Interviewer: How does a nanobody grip a helical surface where acidic and amide side chains lie beside exposed aromatic rings? The target is tRNA 2-thiouridine synthesizing protein E from Paucidesulfovibrio.

Its sequence: MATVEFNGKSFEVDEDGFLQSFDGWNPDWVEYVKEQEGIAEITDDHQKVIEFLQDYYKKNGIAPMVRILSKVTGFKLKQIYELFPSGPGKGACKMAGLPKPTGCV

The starting nanobody, numbered sequentially rather than by an antibody scheme: EVQLVESGGGLVQAGGSLGLSCSASGLKYGSFAMGWYRQAPGKQREFVARILYSGYKEYADTVKGRFTISRDNAKNTVYLQMNSLKPEDTAVYYCSSEYGPSAEYWGQGTLVTVSS

Co-folded model of the target and the binder:
Amino acid sequence: MATVEFNGKSFEVDEDGFLQSFDGWNPDWVEYVKEQEGIAEITDDHQKVIEFLQDYYKKNGIAPMVRILSKVTGFKLKQIYELFPSGPGKGACKMAGLPKPTGCV
Amino acid sequence: EVQLVESGGGLVQAGGSLGLSCSASGLKYGSFAMGWYRQAPGKQREFVARILYSGYKEYADTVKGRFTISRDNAKNTVYLQMNSLKPEDTAVYYCSSEYGPSAEYWGQGTLVTVSS
């Protein structure tokens, strides 16, 4: 168990840098992951992906499969990597504050 | 700080129409999901409609086909068009915003009264 300090906030993370619990998420987590990923700016497309991931997780208790993410958002896997350099799991799901996914790859 | 301000409430006759709006301020990444709940006197607050930033919409069964939710992401504003109003729609309508795991930003409410 480790702690990340960013913008005066503390975040508890696992060994792979995911939040231990979704309840620990706030907008400063997005800024933290943005900097780690080297993303210049959080765009509307980033927000659509993050929002879907959080909404799906709230309703289902698990992260969506990549196929579901792509179908609902309209972004193909290549576009997801363009938005999130580390991909749908280590990039998008991490930024959305979901715990390390077993199915979101 | 996040603030939600509703407007557009009022008195309308059954079968009539009324439009509500809610402006949000203080959101860092815009609003994630915005929606409407309502509470009639002596009753629990109930879900009415919800719209995601992407435009995906959800409605309570009791309002499907009569109410339409929409949003303007540039203005951080959500709208509820209410058509074919019934006396049962009389309630205080509250704007809501979900913001990560905390889905608990609420407006002050606007009263809608539907006379028979």

Designer: It has to cover the nonpolar patches while leaving polar groups with partners or access to water. The target offers Phe22, Trp25 and Pro27 on one hand, and a helix carrying Asp44, Gln47, Glu51, Gln54, Asp55 and Lys58 on the other. Every structure and binding effect here is a computed estimate, with no measurement behind it.

Interviewer: Each design is compared with the best so far, the parent sequence. What does P101R do in the binder's CDR3?

Designer: It underperforms in silico. Pro101 rests against the target's Phe22, Asp23 and Trp25, whereas the arginine design has no reliable docked arrangement. A flexible, charged chain may substitute poorly for a compact ring.

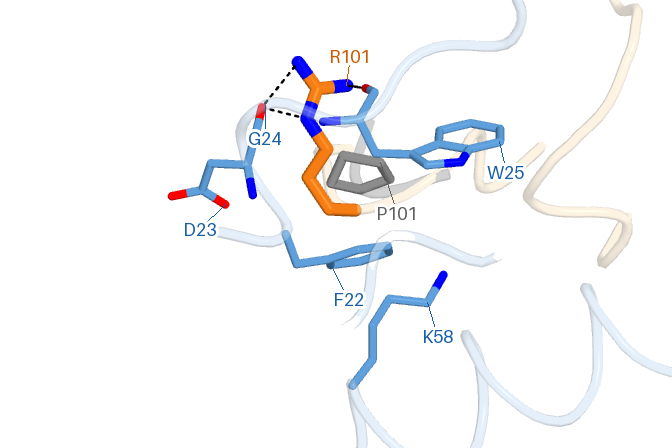
P101R near target Phe22, Asp23 and Trp25, with the old side chain gray, the new one orange and target residues blue. Here and below, any dashes link polar atoms that lie close in one sampled model; the text counts only contacts that most of the models share.

Interviewer: And an aromatic ring there, P101Y?

Designer: That is predicted to bind more weakly, and its position on the target is uncertain. Tyrosine could in principle pack on Phe22 and Trp25, so proline's small size or backbone constraint may be what counts.

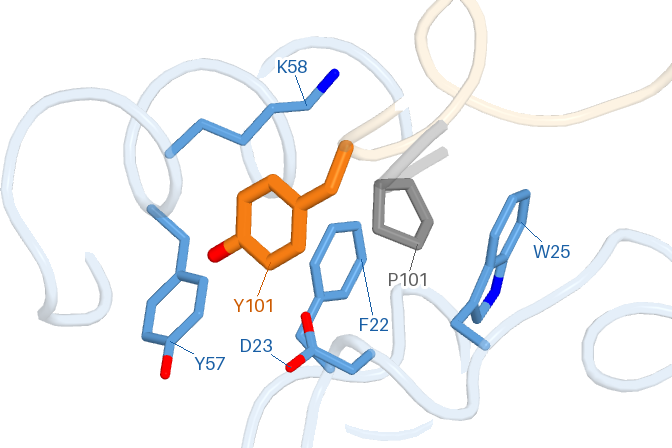
P101Y with target Phe22, Asp23 and Trp25.

Interviewer: What about L52S in CDR2?

Designer: It is predicted to be neutral. Leu52 lies against the target's Glu51 and Asp55, while serine only grazes Glu51. The binder's Arg50 loses its salt bridge to Asp55, but its Ser31 gains a backbone hydrogen bond to Gln54, among other shifts that perhaps cancel. The parent sequence stays.

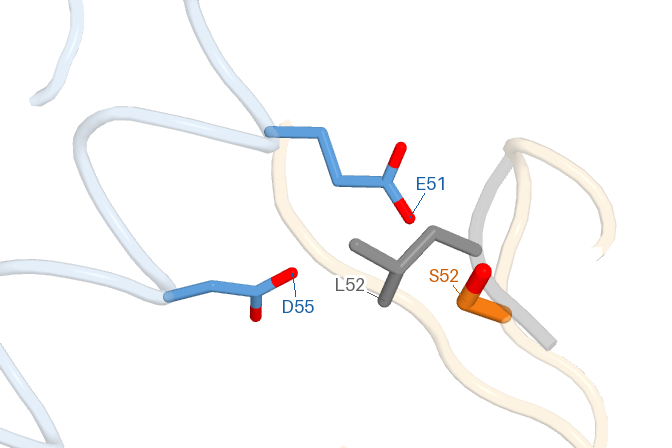
L52S beside target Glu51 and Asp55.

Interviewer: How does F32R+G100Y fare?

Designer: The pair is predicted to destabilize the complex. In CDR1, Phe32 packs against the target's Trp25, Ile50, Glu51 and Gln54, and in CDR3 the Gly100 backbone hydrogen-bonds to Lys58. No dependable pose emerges, and either replacement could be responsible.

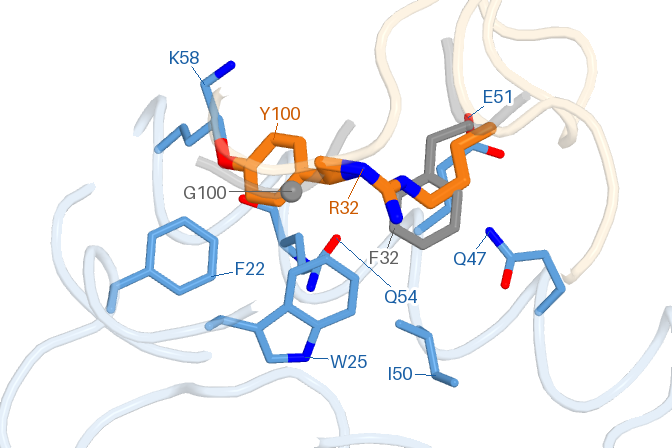
F32R+G100Y with target Trp25, Ile50, Gln54 and Lys58.

Interviewer: And G30E+F32K, both in CDR1?

Designer: This design underperforms in silico, with no clear docking. Gly30 only brushes the target's Gln47, so glutamate adds bulk and charge near the helix, while lysine removes the ring from Trp25 and Ile50. Their effects cannot be separated.

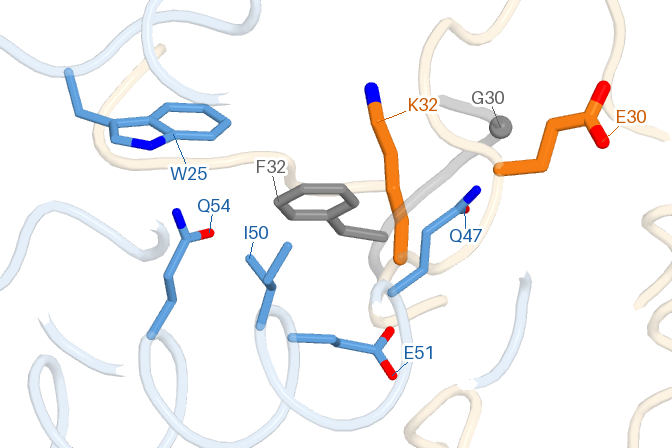
G30E+F32K near target Trp25, Gln47 and Ile50.

Interviewer: What happens with Y29Q?

Designer: It is predicted to be deleterious. Tyr29 in CDR1 nestles among the target's Pro27, Val30, Glu31 and Ile42, hydrogen-bonding to Glu31 and, through the backbone, to Gln47. The glutamine design cannot be placed confidently. An amide can still hydrogen-bond, but probably cannot replace the ring's broad surface.

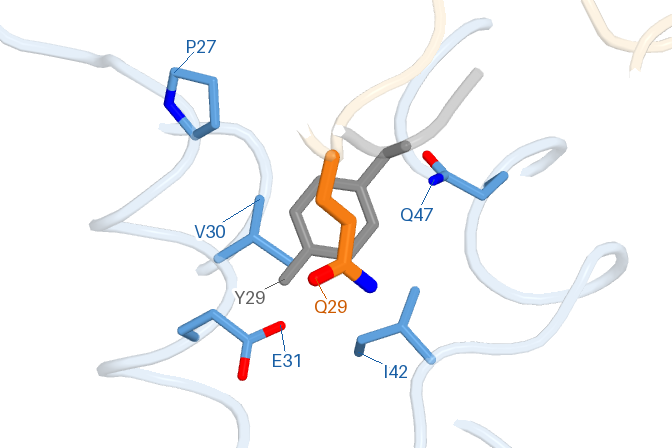
Y29Q among target Pro27, Val30, Glu31 and Ile42.

Interviewer: What does F32P do by itself?

Designer: Weaker binding is predicted, and the pose is unresolved. Proline lacks the reach of phenylalanine toward the target's Trp25 and Ile50, and may also distort CDR1.

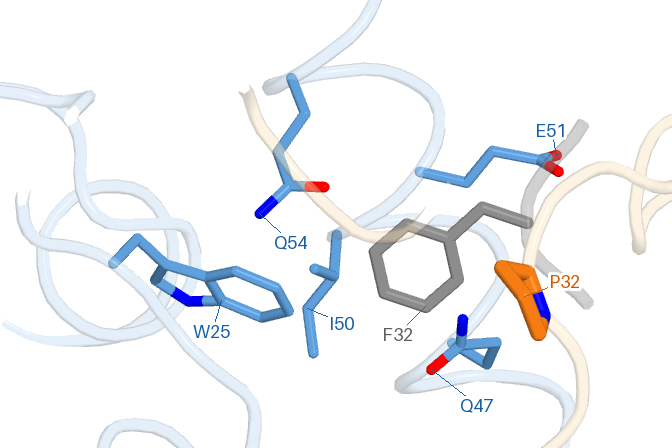
F32P with target Trp25, Ile50, Glu51 and Gln54.

Interviewer: How about Y53H+G100L?

Designer: Together they are predicted to destabilize the complex. Tyr53 in CDR2 lies on the target's Asp44 and Gln47, with a hydrogen bond to Asp44 and a backbone one to Glu51. Histidine is smaller, and leucine might crowd the approach to Lys58, but without a trustworthy pose neither can be blamed.

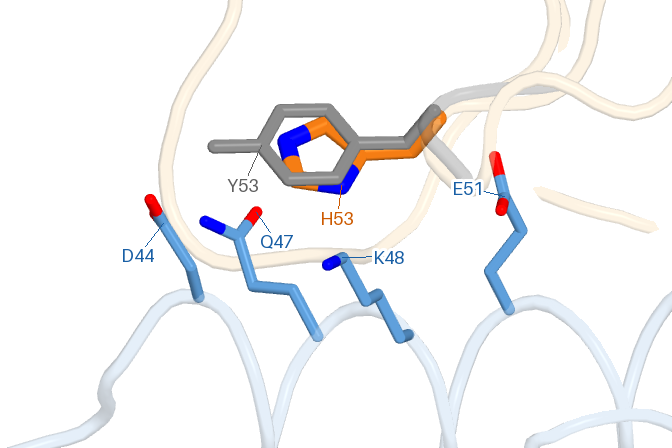
Y53H, laid onto the earlier design's pose, with target Asp44, Gln47, Lys48 and Glu51.

Interviewer: And Y99W+G100A in CDR3?

Designer: It underperforms in silico and finds no convincing orientation. Tyr99 sits on the target's Pro27. The larger indole may not fit there, or even a methyl group may disturb the turn at Gly100.

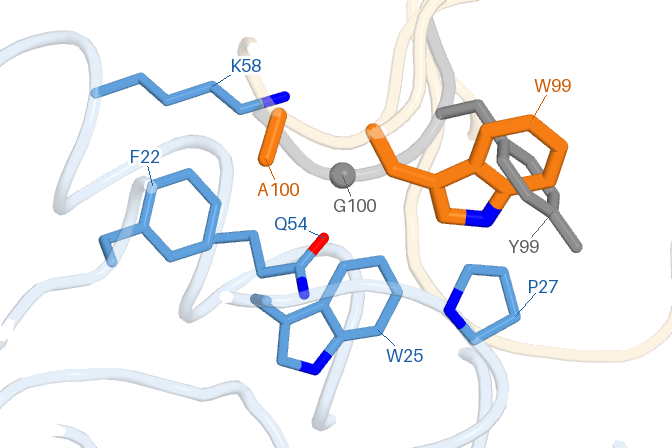
Y99W+G100A near target Trp25, Pro27 and Lys58.

Interviewer: What is the effect of Y29E?

Designer: It is predicted to bind more weakly, with no settled pose. Like glutamine, glutamate gives up the ring that covers the target's Pro27, Val30 and Ile42, and its charge could also repel Glu31.

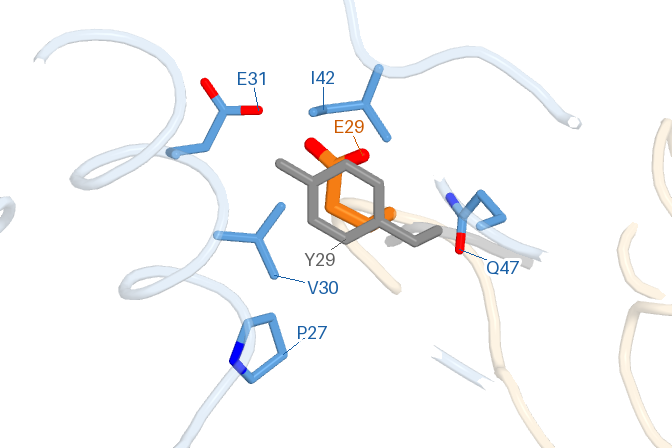
Y29E among target Pro27, Val30, Glu31 and Ile42.

Interviewer: What about Y99L+P101I?

Designer: The combination is predicted to be deleterious, and its docking is unclear. Branched chains replace the rings that meet the target's Pro27 and its Phe22 and Trp25. Nonpolar character alone seems insufficient for at least one of these positions.

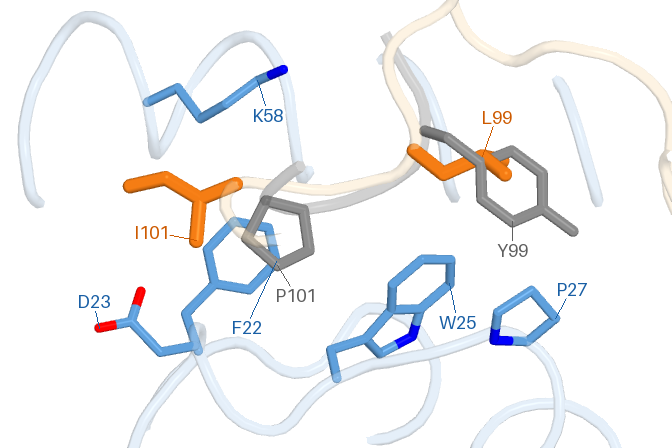
Y99L+P101I with target Phe22, Trp25 and Pro27.

Interviewer: How does L52F compare?

Designer: It performs about as well as the parent sequence in silico and is not kept. Phenylalanine touches the target's Asp55 but gives up leucine's contact with Glu51. As with serine, the binder's Ser31 engages Gln54 and its Arg50 loses Asp55. Size alone apparently decides little here.

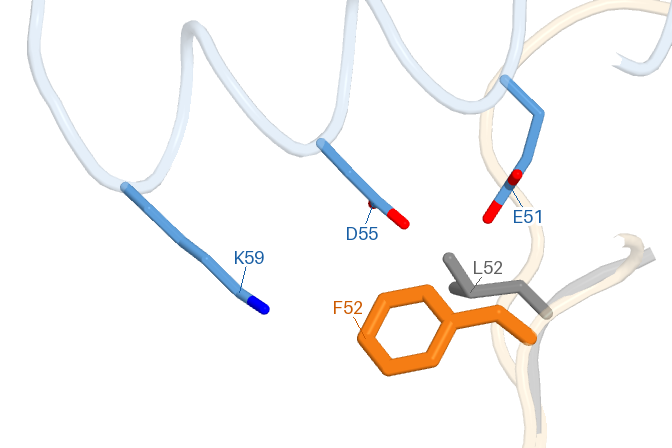
L52F near target Glu51, Asp55 and Lys59.

Interviewer: And S54Y+P101Y?

Designer: That design underperforms in silico, without a credible pose. The backbone of Ser54 in CDR2 normally hydrogen-bonds to the target's Glu51. Since P101Y is unfavorable alone, this says little about tyrosine at position 54.

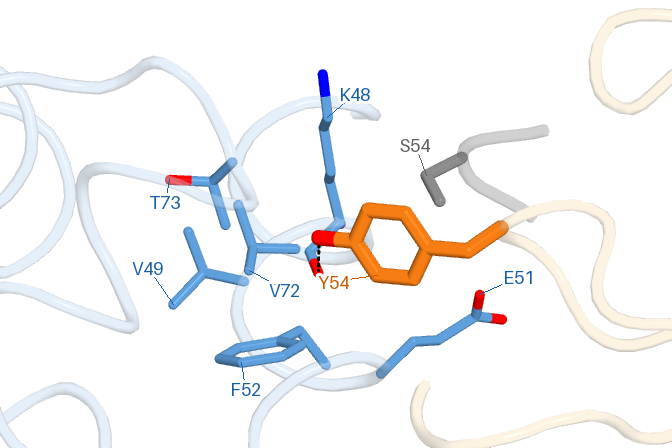
S54Y with target Lys48, Val49, Glu51 and Phe52.

Interviewer: What does Y53L do?

Designer: The predicted effect is neutral, so the parent sequence stands. Leucine gives up the target's Asp44, packs along Gln47, Lys48 and Glu51, and keeps the backbone bond to Glu51. Tyrosine's hydrogen bond to Asp44 looks dispensable.

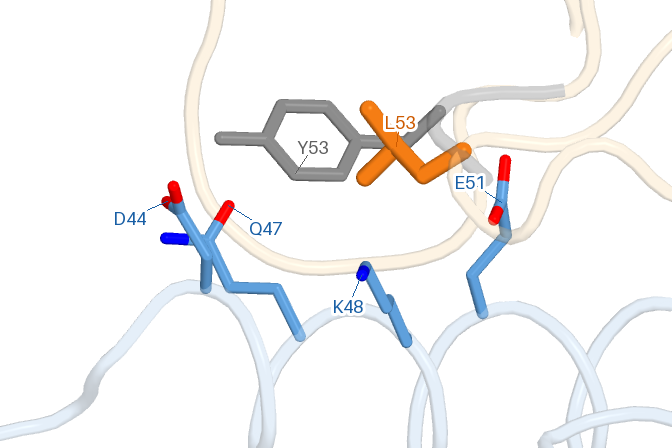
Y53L with target Asp44, Gln47, Lys48 and Glu51.

Interviewer: And Y53F?

Designer: It is predicted to bind more tightly and becomes the parent sequence. Phenylalanine loses the hydrogen bond to the target's Asp44, but keeps the packing on Asp44 and Gln47, adds Lys48, and retains the backbone bond to Glu51. Polar side chains have nonpolar stems, and a plain ring may cover these better than tyrosine or leucine does.

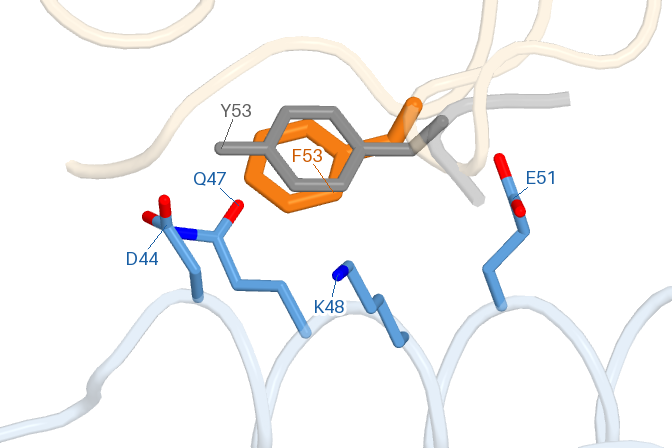
Y53F with target Asp44, Gln47, Lys48 and Glu51.

Interviewer: With Phe53 in place, what about S31T+Y99H?

Designer: The pair is predicted to be neutral and is set aside. Ser31 has no steady contact, whereas threonine hydrogen-bonds to the target's Gln54 through side chain and backbone. His99 keeps tyrosine's contact with Pro27. Possibly offsetting the gain, the binder's Phe32 leaves Trp25 and Glu51, and its Lys28 loses a salt bridge that the parent makes with the target's Asp28.

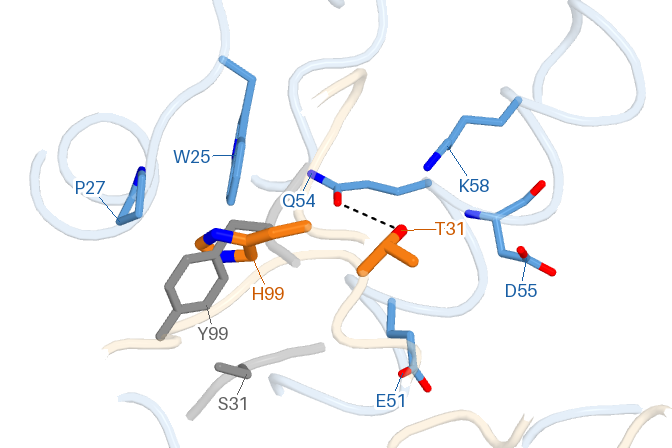
S31T+Y99H with target Trp25, Pro27 and Gln54.

Interviewer: How does L52N+Y99H fare?

Designer: It outperforms the parent sequence in silico by a wide margin, and both replacements carry forward. Asn52 packs on the target's Glu51 as leucine does, while His99 reaches Trp25 as well as Pro27. CDR1 rearranges too: Tyr29 gains Trp25, and Ser31 meets Glu51 and makes a backbone hydrogen bond to Gln54. The binder's Phe32 and Lys28 lose the same contacts as in the previous design. Histidine brings no net gain alongside Thr31, so asparagine or the pairing may be what matters.

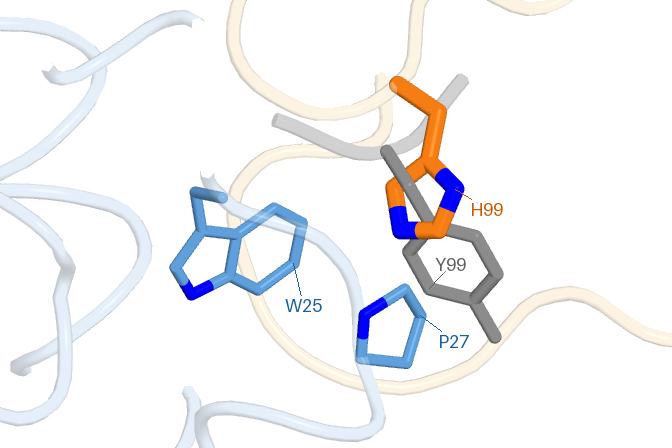
Y99H beside target Trp25 and Pro27.

Interviewer: From there, what does N52T do?

Designer: It is predicted to bind far more weakly. Threonine hardly reaches the target's Glu51, where asparagine packs, and the binder's Ser31 loses its packing on Gln54. A shorter, branched side chain may support these neighboring loops less well.

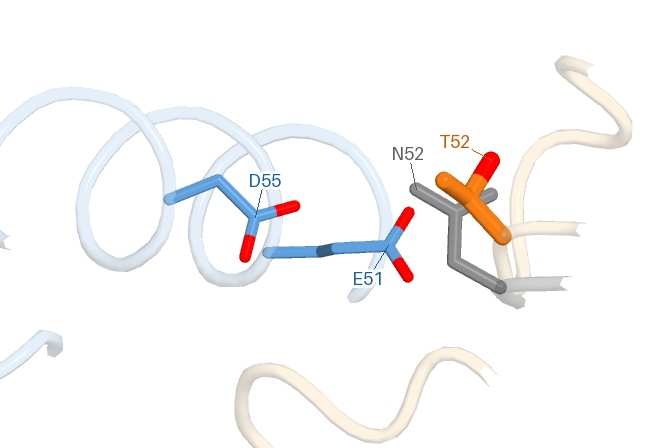
N52T beside target Glu51 and Asp55.

Interviewer: And N52S?

Designer: It is predicted to be strongly deleterious. Serine makes only glancing contact with the target's Glu51 and Asp55. It matches leucine in the starting background yet falls well short of asparagine here, suggesting a specific role for the amide. The contacts alone do not explain so large a drop.

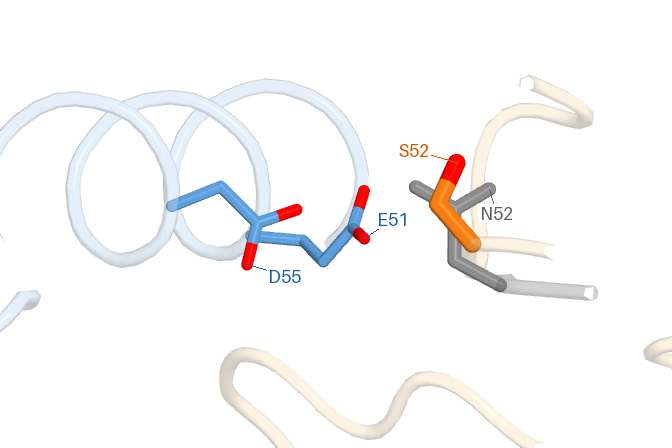
N52S beside target Glu51 and Asp55.

Interviewer: Which design comes out best overall?

Designer: The one carrying L52N+Y53F+Y99H. It far outperforms the starting nanobody in silico, although its predicted interface is only moderately certain.

Its sequence: EVQLVESGGGLVQAGGSLGLSCSASGLKYGSFAMGWYRQAPGKQREFVARINFSGYKEYADTVKGRFTISRDNAKNTVYLQMNSLKPEDTAVYYCSSEHGPSAEYWGQGTLVTVSS

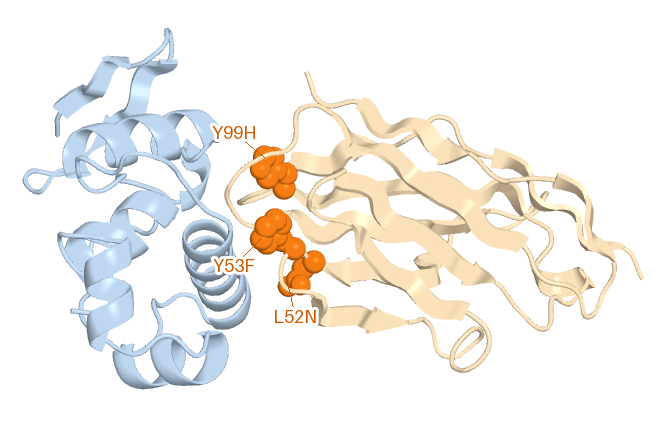
The whole final complex, with the target pale blue, the binder pale orange and side chains that differ from the start as orange spheres.

Interviewer: So what does this target want from a binder?

Designer: The predictions favor rings on its nonpolar surfaces. The binder's Tyr29 covers Trp25, Pro27, Val30 and Ile42 while hydrogen-bonding to Glu31. Its Pro101 fits against Phe22, Asp23 and Trp25, and its Phe53 lies across Asp44, Gln47 and Lys48. His99 suits Trp25 and Pro27 when paired with Asn52, though its own contribution is unknown.

Along the target's helix, they favor uncharged polar groups and backbone hydrogen bonds. The binder's Asn52 and Ser54 meet Glu51, its Gly30 meets Gln47, its Ser31 meets Gln54 and Asp55, and its Gly100 meets Lys58.

They disfavor glutamine or glutamate at binder position 29, arginine or tyrosine at 101, and serine or threonine in place of Asn52. Proline at 32 also fares poorly, although Phe32 is no longer a main contact in the final model. Every design that replaces Gly100 underperforms, but always with a second replacement, so keeping that glycine is a precaution.